Interviewer: The target is an anti-sigma-factor antagonist from Actinosynnema. Where is the binder modelled to sit?

Designer: On a mostly helical surface with adjoining loops. All the structures and outcomes here are computed, and none comes from a binding measurement.

Interviewer: The target sequence is: MWGDRTLSTSTVRVDESVVVLRVRGGVDVATAPVLREALEAARADVVVVDLTGVDFFTSWGIEPLVQSHDRLLDRAGALHLVVTRQIRRVLSSVGLHHVLQMHGSAEAALAAVAEADEWG

The starting binder is a nanobody: QVQLQESGGGLVQPGGSLRLSCAASGFTFSNYAMYWVRQAPEKGLEWVSTIMLSGRYKYYKDSVKGRFTVSRDNAKNTLYLQMNSLKPEDAAQYYCATLLDVITDVEHYRGQGTQVTVSS

In silico complex, binder last:
Amino acid sequence: MWGDRTLSTSTVRVDESVVVLRVRGGVDVATAPVLREALEAARADVVVVDLTGVDFFTSWGIEPLVQSHDRLLDRAGALHLVVTRQIRRVLSSVGLHHVLQMHGSAEAALAAVAEADEWG
Amino acid sequence: QVQLQESGGGLVQPGGSLRLSCAASGFTFSNYAMYWVRQAPEKGLEWVSTIMLSGRYKYYKDSVKGRFTVSRDNAKNTLYLQMNSLKPEDAAQYYCATLLDVITDVEHYRGQGTQVTVSS
């Protein structure tokens, strides 16, 4: 029933300050380290994590995301997430919709990043 | 079967303190984030605080920051909420909660709650 889950990531640099980290596959206890390492390797002031390719997201994905959020915030950066309905529900269940910036599309996330830069 | 049992509520004067406890059983406590929610009369459930697996990362609703401290003892399967400088608006039924991974979904669990009353 449970075959080996895989998680793959890729990075697209939008500009000097912004990268998009695309994530595909399943996030569970076995793959959460891959997500953590990819988030740690994404070097930018603003990181947009596109989770729309994630077809299975467990609670094991939460801590890597909050760690990345805190790390970026400490350096006056920002983390933005592009989430599916399921992922939004998981994160919101533990109150993280009050902490993490979540968007329904990459376009919405990049628009929010551009808007913040305009005002800043 | 998952069980969460809150205790430590009571009547306190404004400015007073209470320490809530939540005894957990039926799951591997140290593998899951835990959180506190509260419900006052004629209000919906309100997120208060979240603590991640190891207890290192903690998050609070803005109105309780600096007054409340969440903690956990993974060896005793117990979650705590230290509430200081209590205000009338903190009066509510307080619940501890978690989000557990199951084969095809995540499930939300919470206890029966403990009542906090703040009055002069």

Each trial mutates the parent sequence, meaning the best design so far. What does M52→V do in the binder's CDR2?

Designer: M52 lies against the target's I62, E63 and V66. Valine ranks about the same. It reaches only E63, but binder S54 and Y57 gain contacts with that residue, which may compensate. Ties leave the parent sequence unchanged.

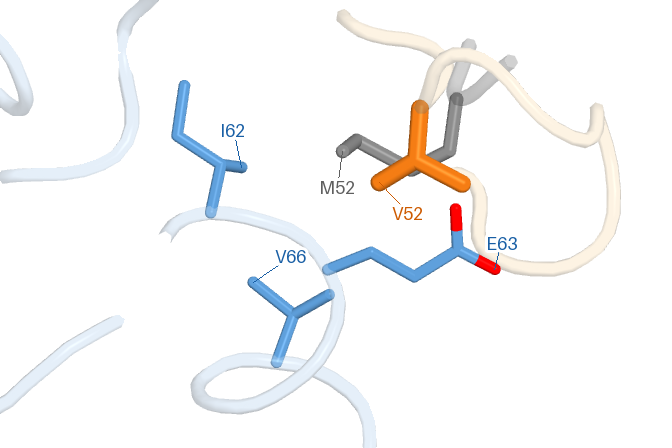
M52→V, with the old side chain gray, the new one orange and target I62, E63 and V66 blue. Dashes in these pictures mark polar contacts in a single prediction; the text goes by what most predictions agree on, which may be fewer bonds.

Interviewer: What about I103→W in CDR3?

Designer: I103 only grazes the target's W2 and F56. The ranking hardly moves. Tryptophan finds no lasting contact, so its extra bulk probably adds nothing to the interface.

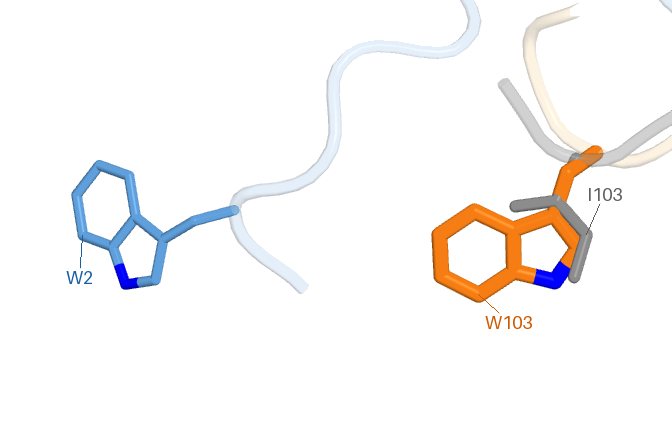
I103→W, with target W2.

Interviewer: Binder Y59, in CDR2, touches target V66, D70, L96 and V99 and hydrogen-bonds to D70. How does Y59→H fare?

Designer: It ranks far worse, and the binder can no longer be placed reliably. Histidine is smaller and more polar, so it may cover that largely hydrophobic patch poorly.

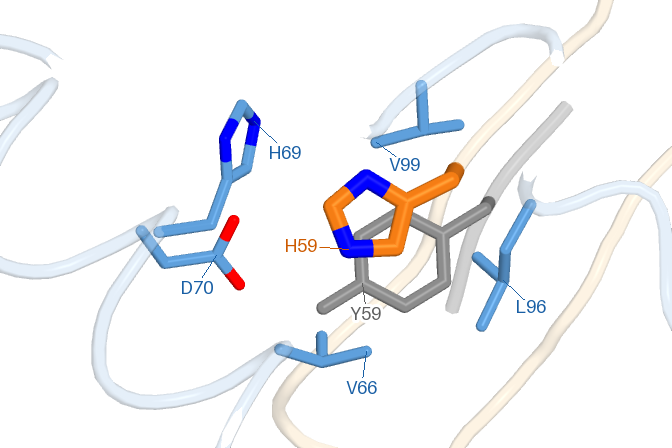
Y59→H, with target V66, H69, D70, L96 and V99.

Interviewer: And Y59→N, replacing the same tyrosine?

Designer: This mutation ranks far worse than the parent sequence, with no dependable structure to inspect. Asparagine can form hydrogen bonds, but presumably cannot replace a broad ring lying over nonpolar side chains.

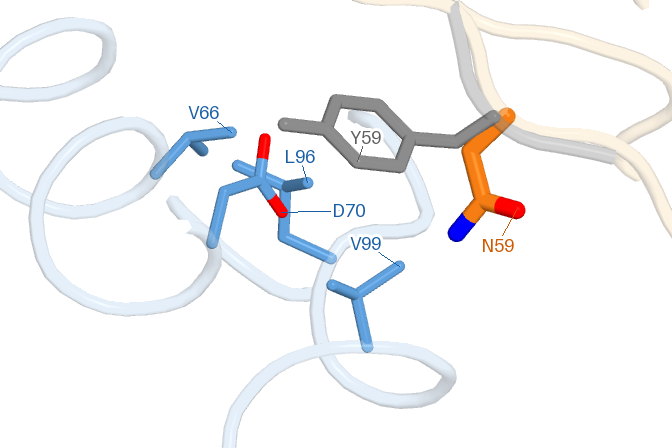
Y59→N, with target V66, D70, L96 and V99.

Interviewer: What if that patch faces valine, with Y59→V?

Designer: The design ranks worse, and its placement is again uncertain. Valine is hydrophobic, which may explain the smaller setback, but it has much less reach than tyrosine.

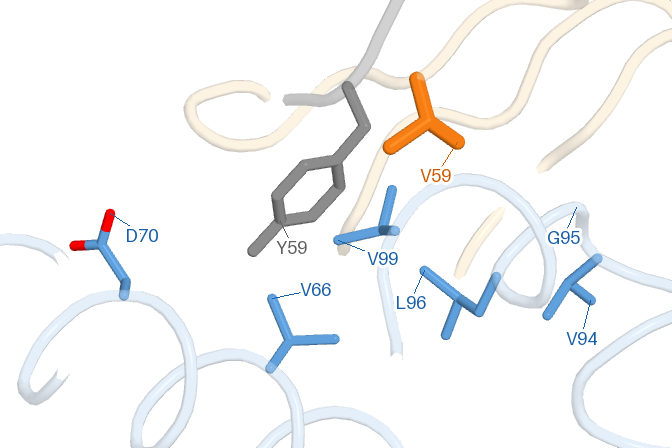
Y59→V, with target V66, D70, V94, G95, L96 and V99.

Interviewer: What happens with D101→E in CDR3?

Designer: D101 rests against target T58 and S59, hydrogen-bonding to both the backbone and side chain of that serine. Glutamate ranks worse and gives no trustworthy binding geometry. The charge is the same, so the likely problem is length: an extra methylene could push the carboxylate past its partners.

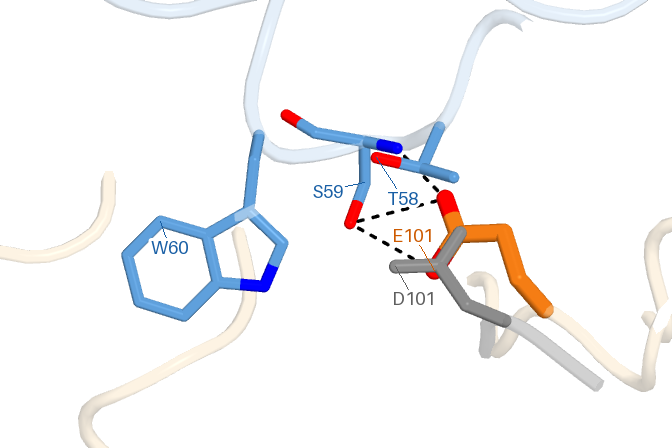
D101→E, with target T58, S59 and W60.

Interviewer: In CDR1, binder A33 has no consistent contact with the target. What does A33→L do?

Designer: It ranks far better and becomes the parent sequence. Leucine reaches target S59 and V94. The binder's framework W47 also gains contact with V94, while binder Y35 loses its hydrogen bond to the backbone of target S93. Leucine probably fills space that alanine leaves empty, burying enough nonpolar surface to outweigh that loss.

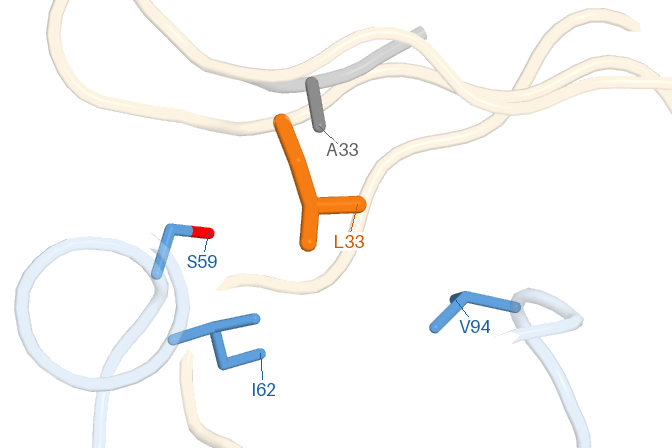
A33→L, with target S59, I62 and V94.

Interviewer: With L33 in the binder, how does Y59→V compare?

Designer: Here the tyrosine covers target V66, L96 and V99. Valine ranks worse in this background too. It keeps only the V99 contact, which suggests it is too small to span the patch.

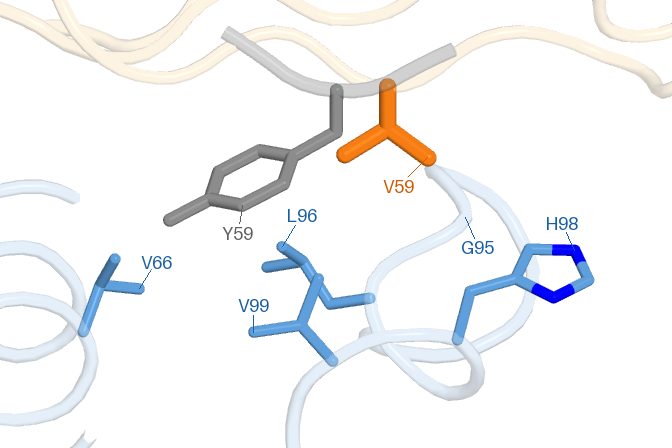
Y59→V, with target V66, G95, L96, H98 and V99.

Interviewer: And Y59→I, against that same patch?

Designer: Isoleucine also ranks worse than the parent sequence. It meets target L96 and V99 but misses V66. Taken together, the substitutions suggest that hydrophobicity alone is insufficient and that tyrosine's long, flat shape matters.

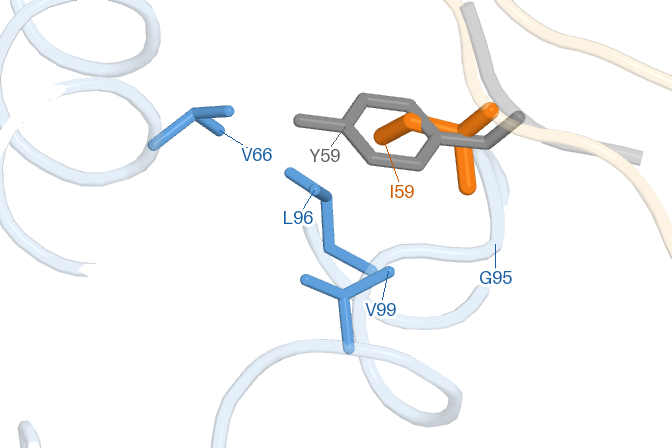
Y59→I, with target V66, G95, L96 and V99.

Interviewer: Binder V102, in CDR3, makes no regular target contact. What comes of V102→F?

Designer: The rank is about level. Phenylalanine settles against target F57 and V90, and its backbone hydrogen-bonds to that of F57. The contacts don't explain why this brings no gain, and valine stays.

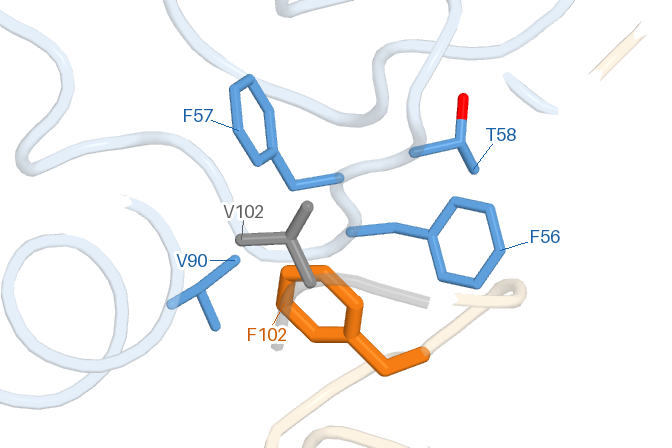
V102→F, with the old binder laid onto the new pose beside target F56, F57, T58 and V90.

Interviewer: What about S54→D in CDR2?

Designer: S54 just brushes target E63. Aspartate ranks much the same. It puts a negative charge near the negative E63, and binder L53 loses contact with target W60. Binder V106 gains contact with target T58, possibly offsetting those costs.

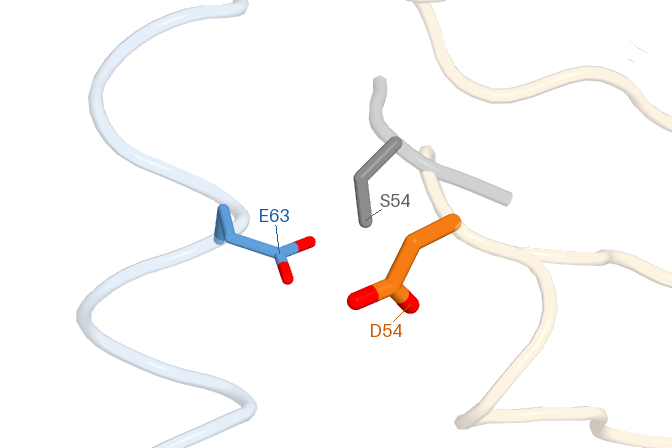
S54→D, with target E63.

Interviewer: Next door, binder L53 leans on target W60 and E63. How does L53→P turn out?

Designer: It ranks better, so proline joins L33 in the parent sequence. Proline keeps only the E63 contact, but binder S54 gains a hydrogen bond from its backbone to E63, and binder V102 reaches target I87. Proline restricts backbone motion and may hold CDR2 in a shape that suits this helix.

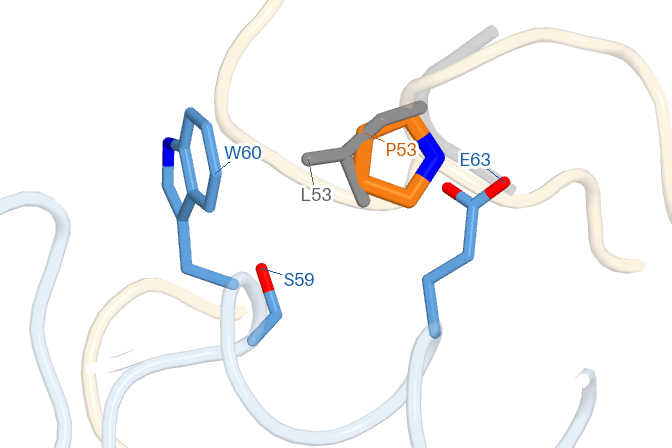
L53→P, with target S59, W60 and E63.

Interviewer: What does S54→D do beside that proline?

Designer: S54 now hydrogen-bonds to target E63 through both backbone and side chain. The mutation leaves the rank essentially unchanged. Aspartate again sits near a like charge, and the binder shifts. Its L33 trades target S59 for I62, its P53 leaves E63, and its D101 gains contact with target T58 and a hydrogen bond to the S59 backbone. These gains and losses may cancel.

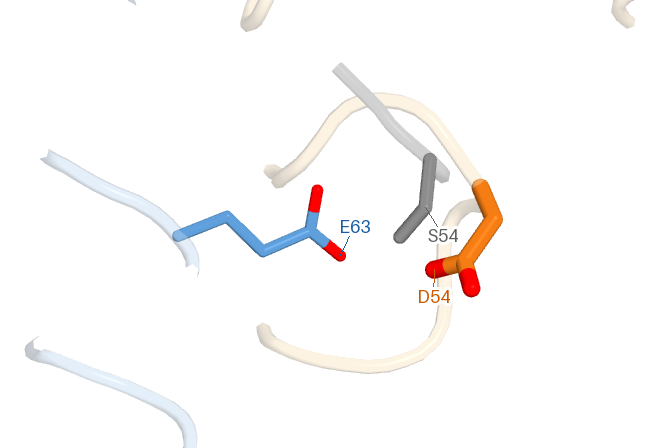
S54→D in the binder carrying P53, with target E63.

Interviewer: And N31→K in CDR1?

Designer: N31 lies against target W60 and hydrogen-bonds to it through backbone and side chain. Lysine roughly ties with the parent sequence. It still touches W60 but loses the bonds, and the binder shifts as in the previous trial. Those bonds appear dispensable here.

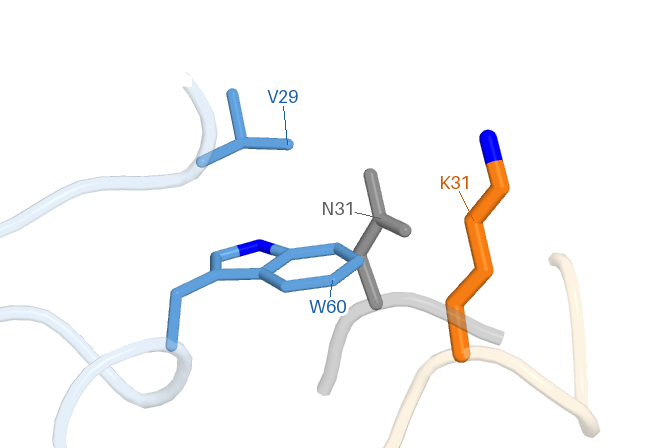
N31→K, with target V29 and W60.

Interviewer: Binder Y32 only skims target T58 and S59. What is the effect of Y32→F?

Designer: There is no real change in rank. Phenylalanine makes the same glancing contacts, so the tyrosine hydroxyl probably contributes little.

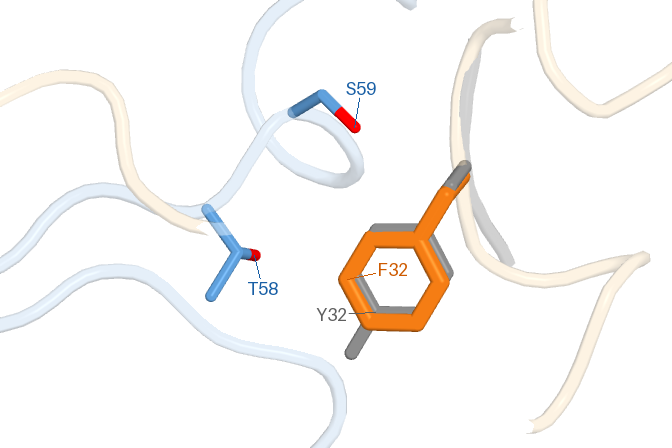
Y32→F, with target T58 and S59.

Interviewer: How about L100→H in CDR3?

Designer: L100 sits at the fringe of target F57, T58 and S59. Histidine ranks about equally. It remains in faint contact with T58 and S59, apparently too peripheral for the added polarity to matter.

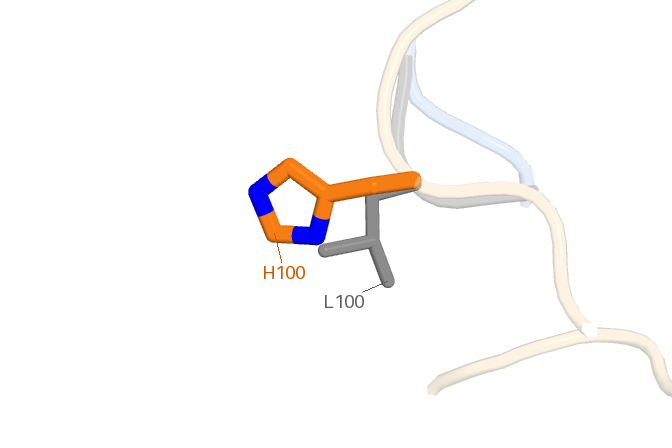
L100→H, with no target residue close enough to be drawn.

Interviewer: Further along CDR3, T104 makes slight contact with target Q86. What follows from T104→Y?

Designer: The design ranks better, and tyrosine is carried forward with L33 and P53. Its ring meets target F56, and its backbone hydrogen-bonds to Q86. The binder also shifts, with the same contact changes at its L33, P53 and D101 as with N31→K. Since those changes come without improvement there, the aromatic contact and the Q86 bond are the likelier explanation.

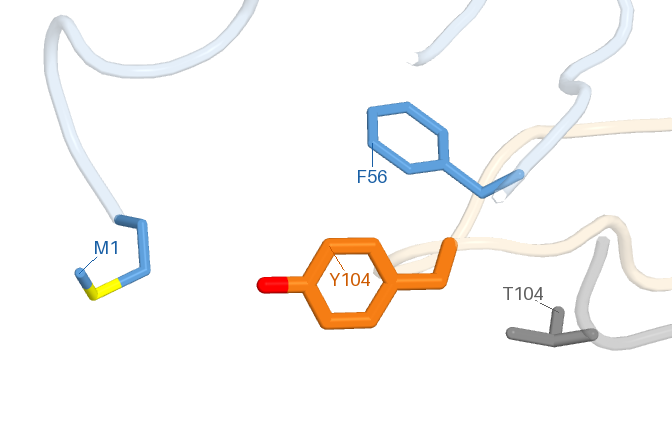
T104→Y, with the old binder laid onto the new pose beside target M1 and F56.

Interviewer: Binder Y57, in CDR2, stretches along target E63, V66, Q67 and D70. How does Y57→R compare?

Designer: It ranks on a par with the parent sequence, so tyrosine stays. Arginine forms salt bridges with E63 and D70 and still touches Q67, but the V66 contact goes, as does binder S54's hydrogen bond to E63. Pairing charges also costs them some hydration, so the exchange may simply balance.

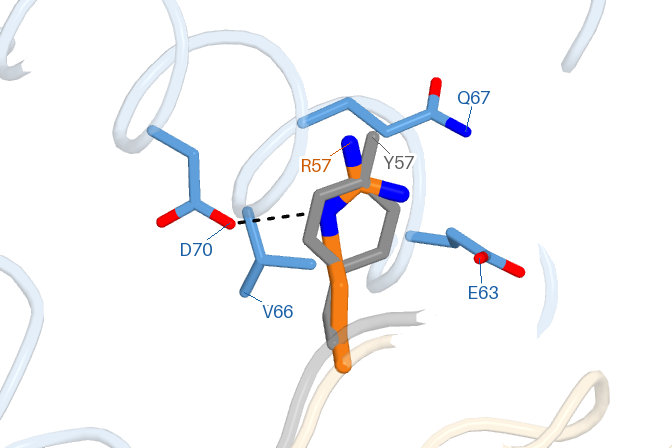
Y57→R, with target E63, V66, Q67 and D70.

Interviewer: And Y35→R in CDR1?

Designer: Y35 rests on target V94. Arginine ranks far worse. It keeps that contact and hydrogen-bonds to the backbone of target S93, but binder Y104 loses its bond to target Q86, and binder V106 loses target V90. A charge is probably costly beside this hydrophobic surface and may unsettle CDR3.

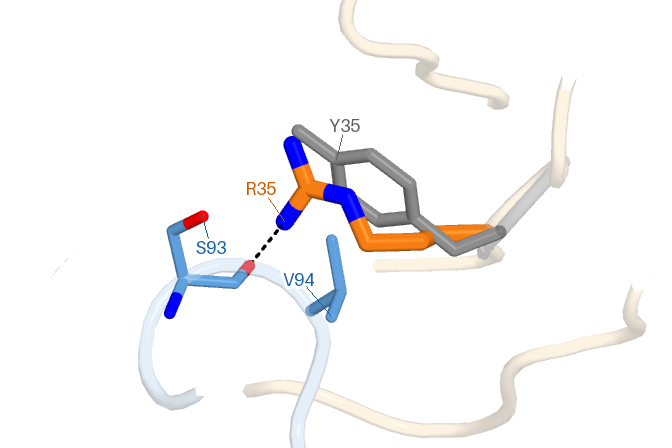
Y35→R, with target S93 and V94.

Interviewer: Which design comes out best overall?

Designer: The one carrying A33→L, L53→P and T104→Y. It ranks far better than the start and its interface is predicted with confidence, though whether it really binds is unknown. Its sequence is: QVQLQESGGGLVQPGGSLRLSCAASGFTFSNYLMYWVRQAPEKGLEWVSTIMPSGRYKYYKDSVKGRFTVSRDNAKNTLYLQMNSLKPEDAAQYYCATLLDVIYDVEHYRGQGTQVTVSS

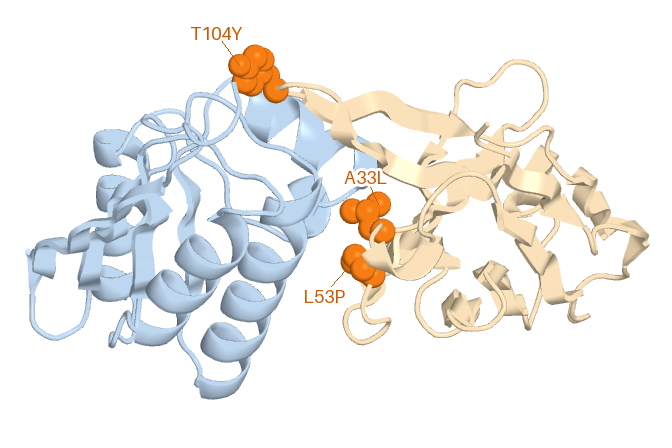
The whole final complex, with the target pale blue, the binder pale orange and the side chains that differ from the start as orange spheres.

Interviewer: So what does this target want from a binder?

Designer: The predictions favor hydrophobic cover around target V94, supplied by binder L33, Y35 and W47. Leucine at 33, which also reaches target I62 in the final design, gives the largest gain. They favor tyrosine at binder position 59 to span target V66, L96 and V99, and the short aspartate at 101 to hydrogen-bond with target S59 and W60.

Around that core, they favor proline at binder position 53, probably for loop shape, and tyrosine at 104 against target F56. Binder D105 forms a salt bridge with target R89 in both the starting and final designs, though no trial tests its worth.

The changes to avoid are arginine at 35, a longer acid at 101 and smaller side chains at 59, especially polar ones. Binder positions 31, 32, 52, 54, 57, 100, 102 and 103 tolerate the mutations tried without benefiting, even where new contacts or salt bridges appear.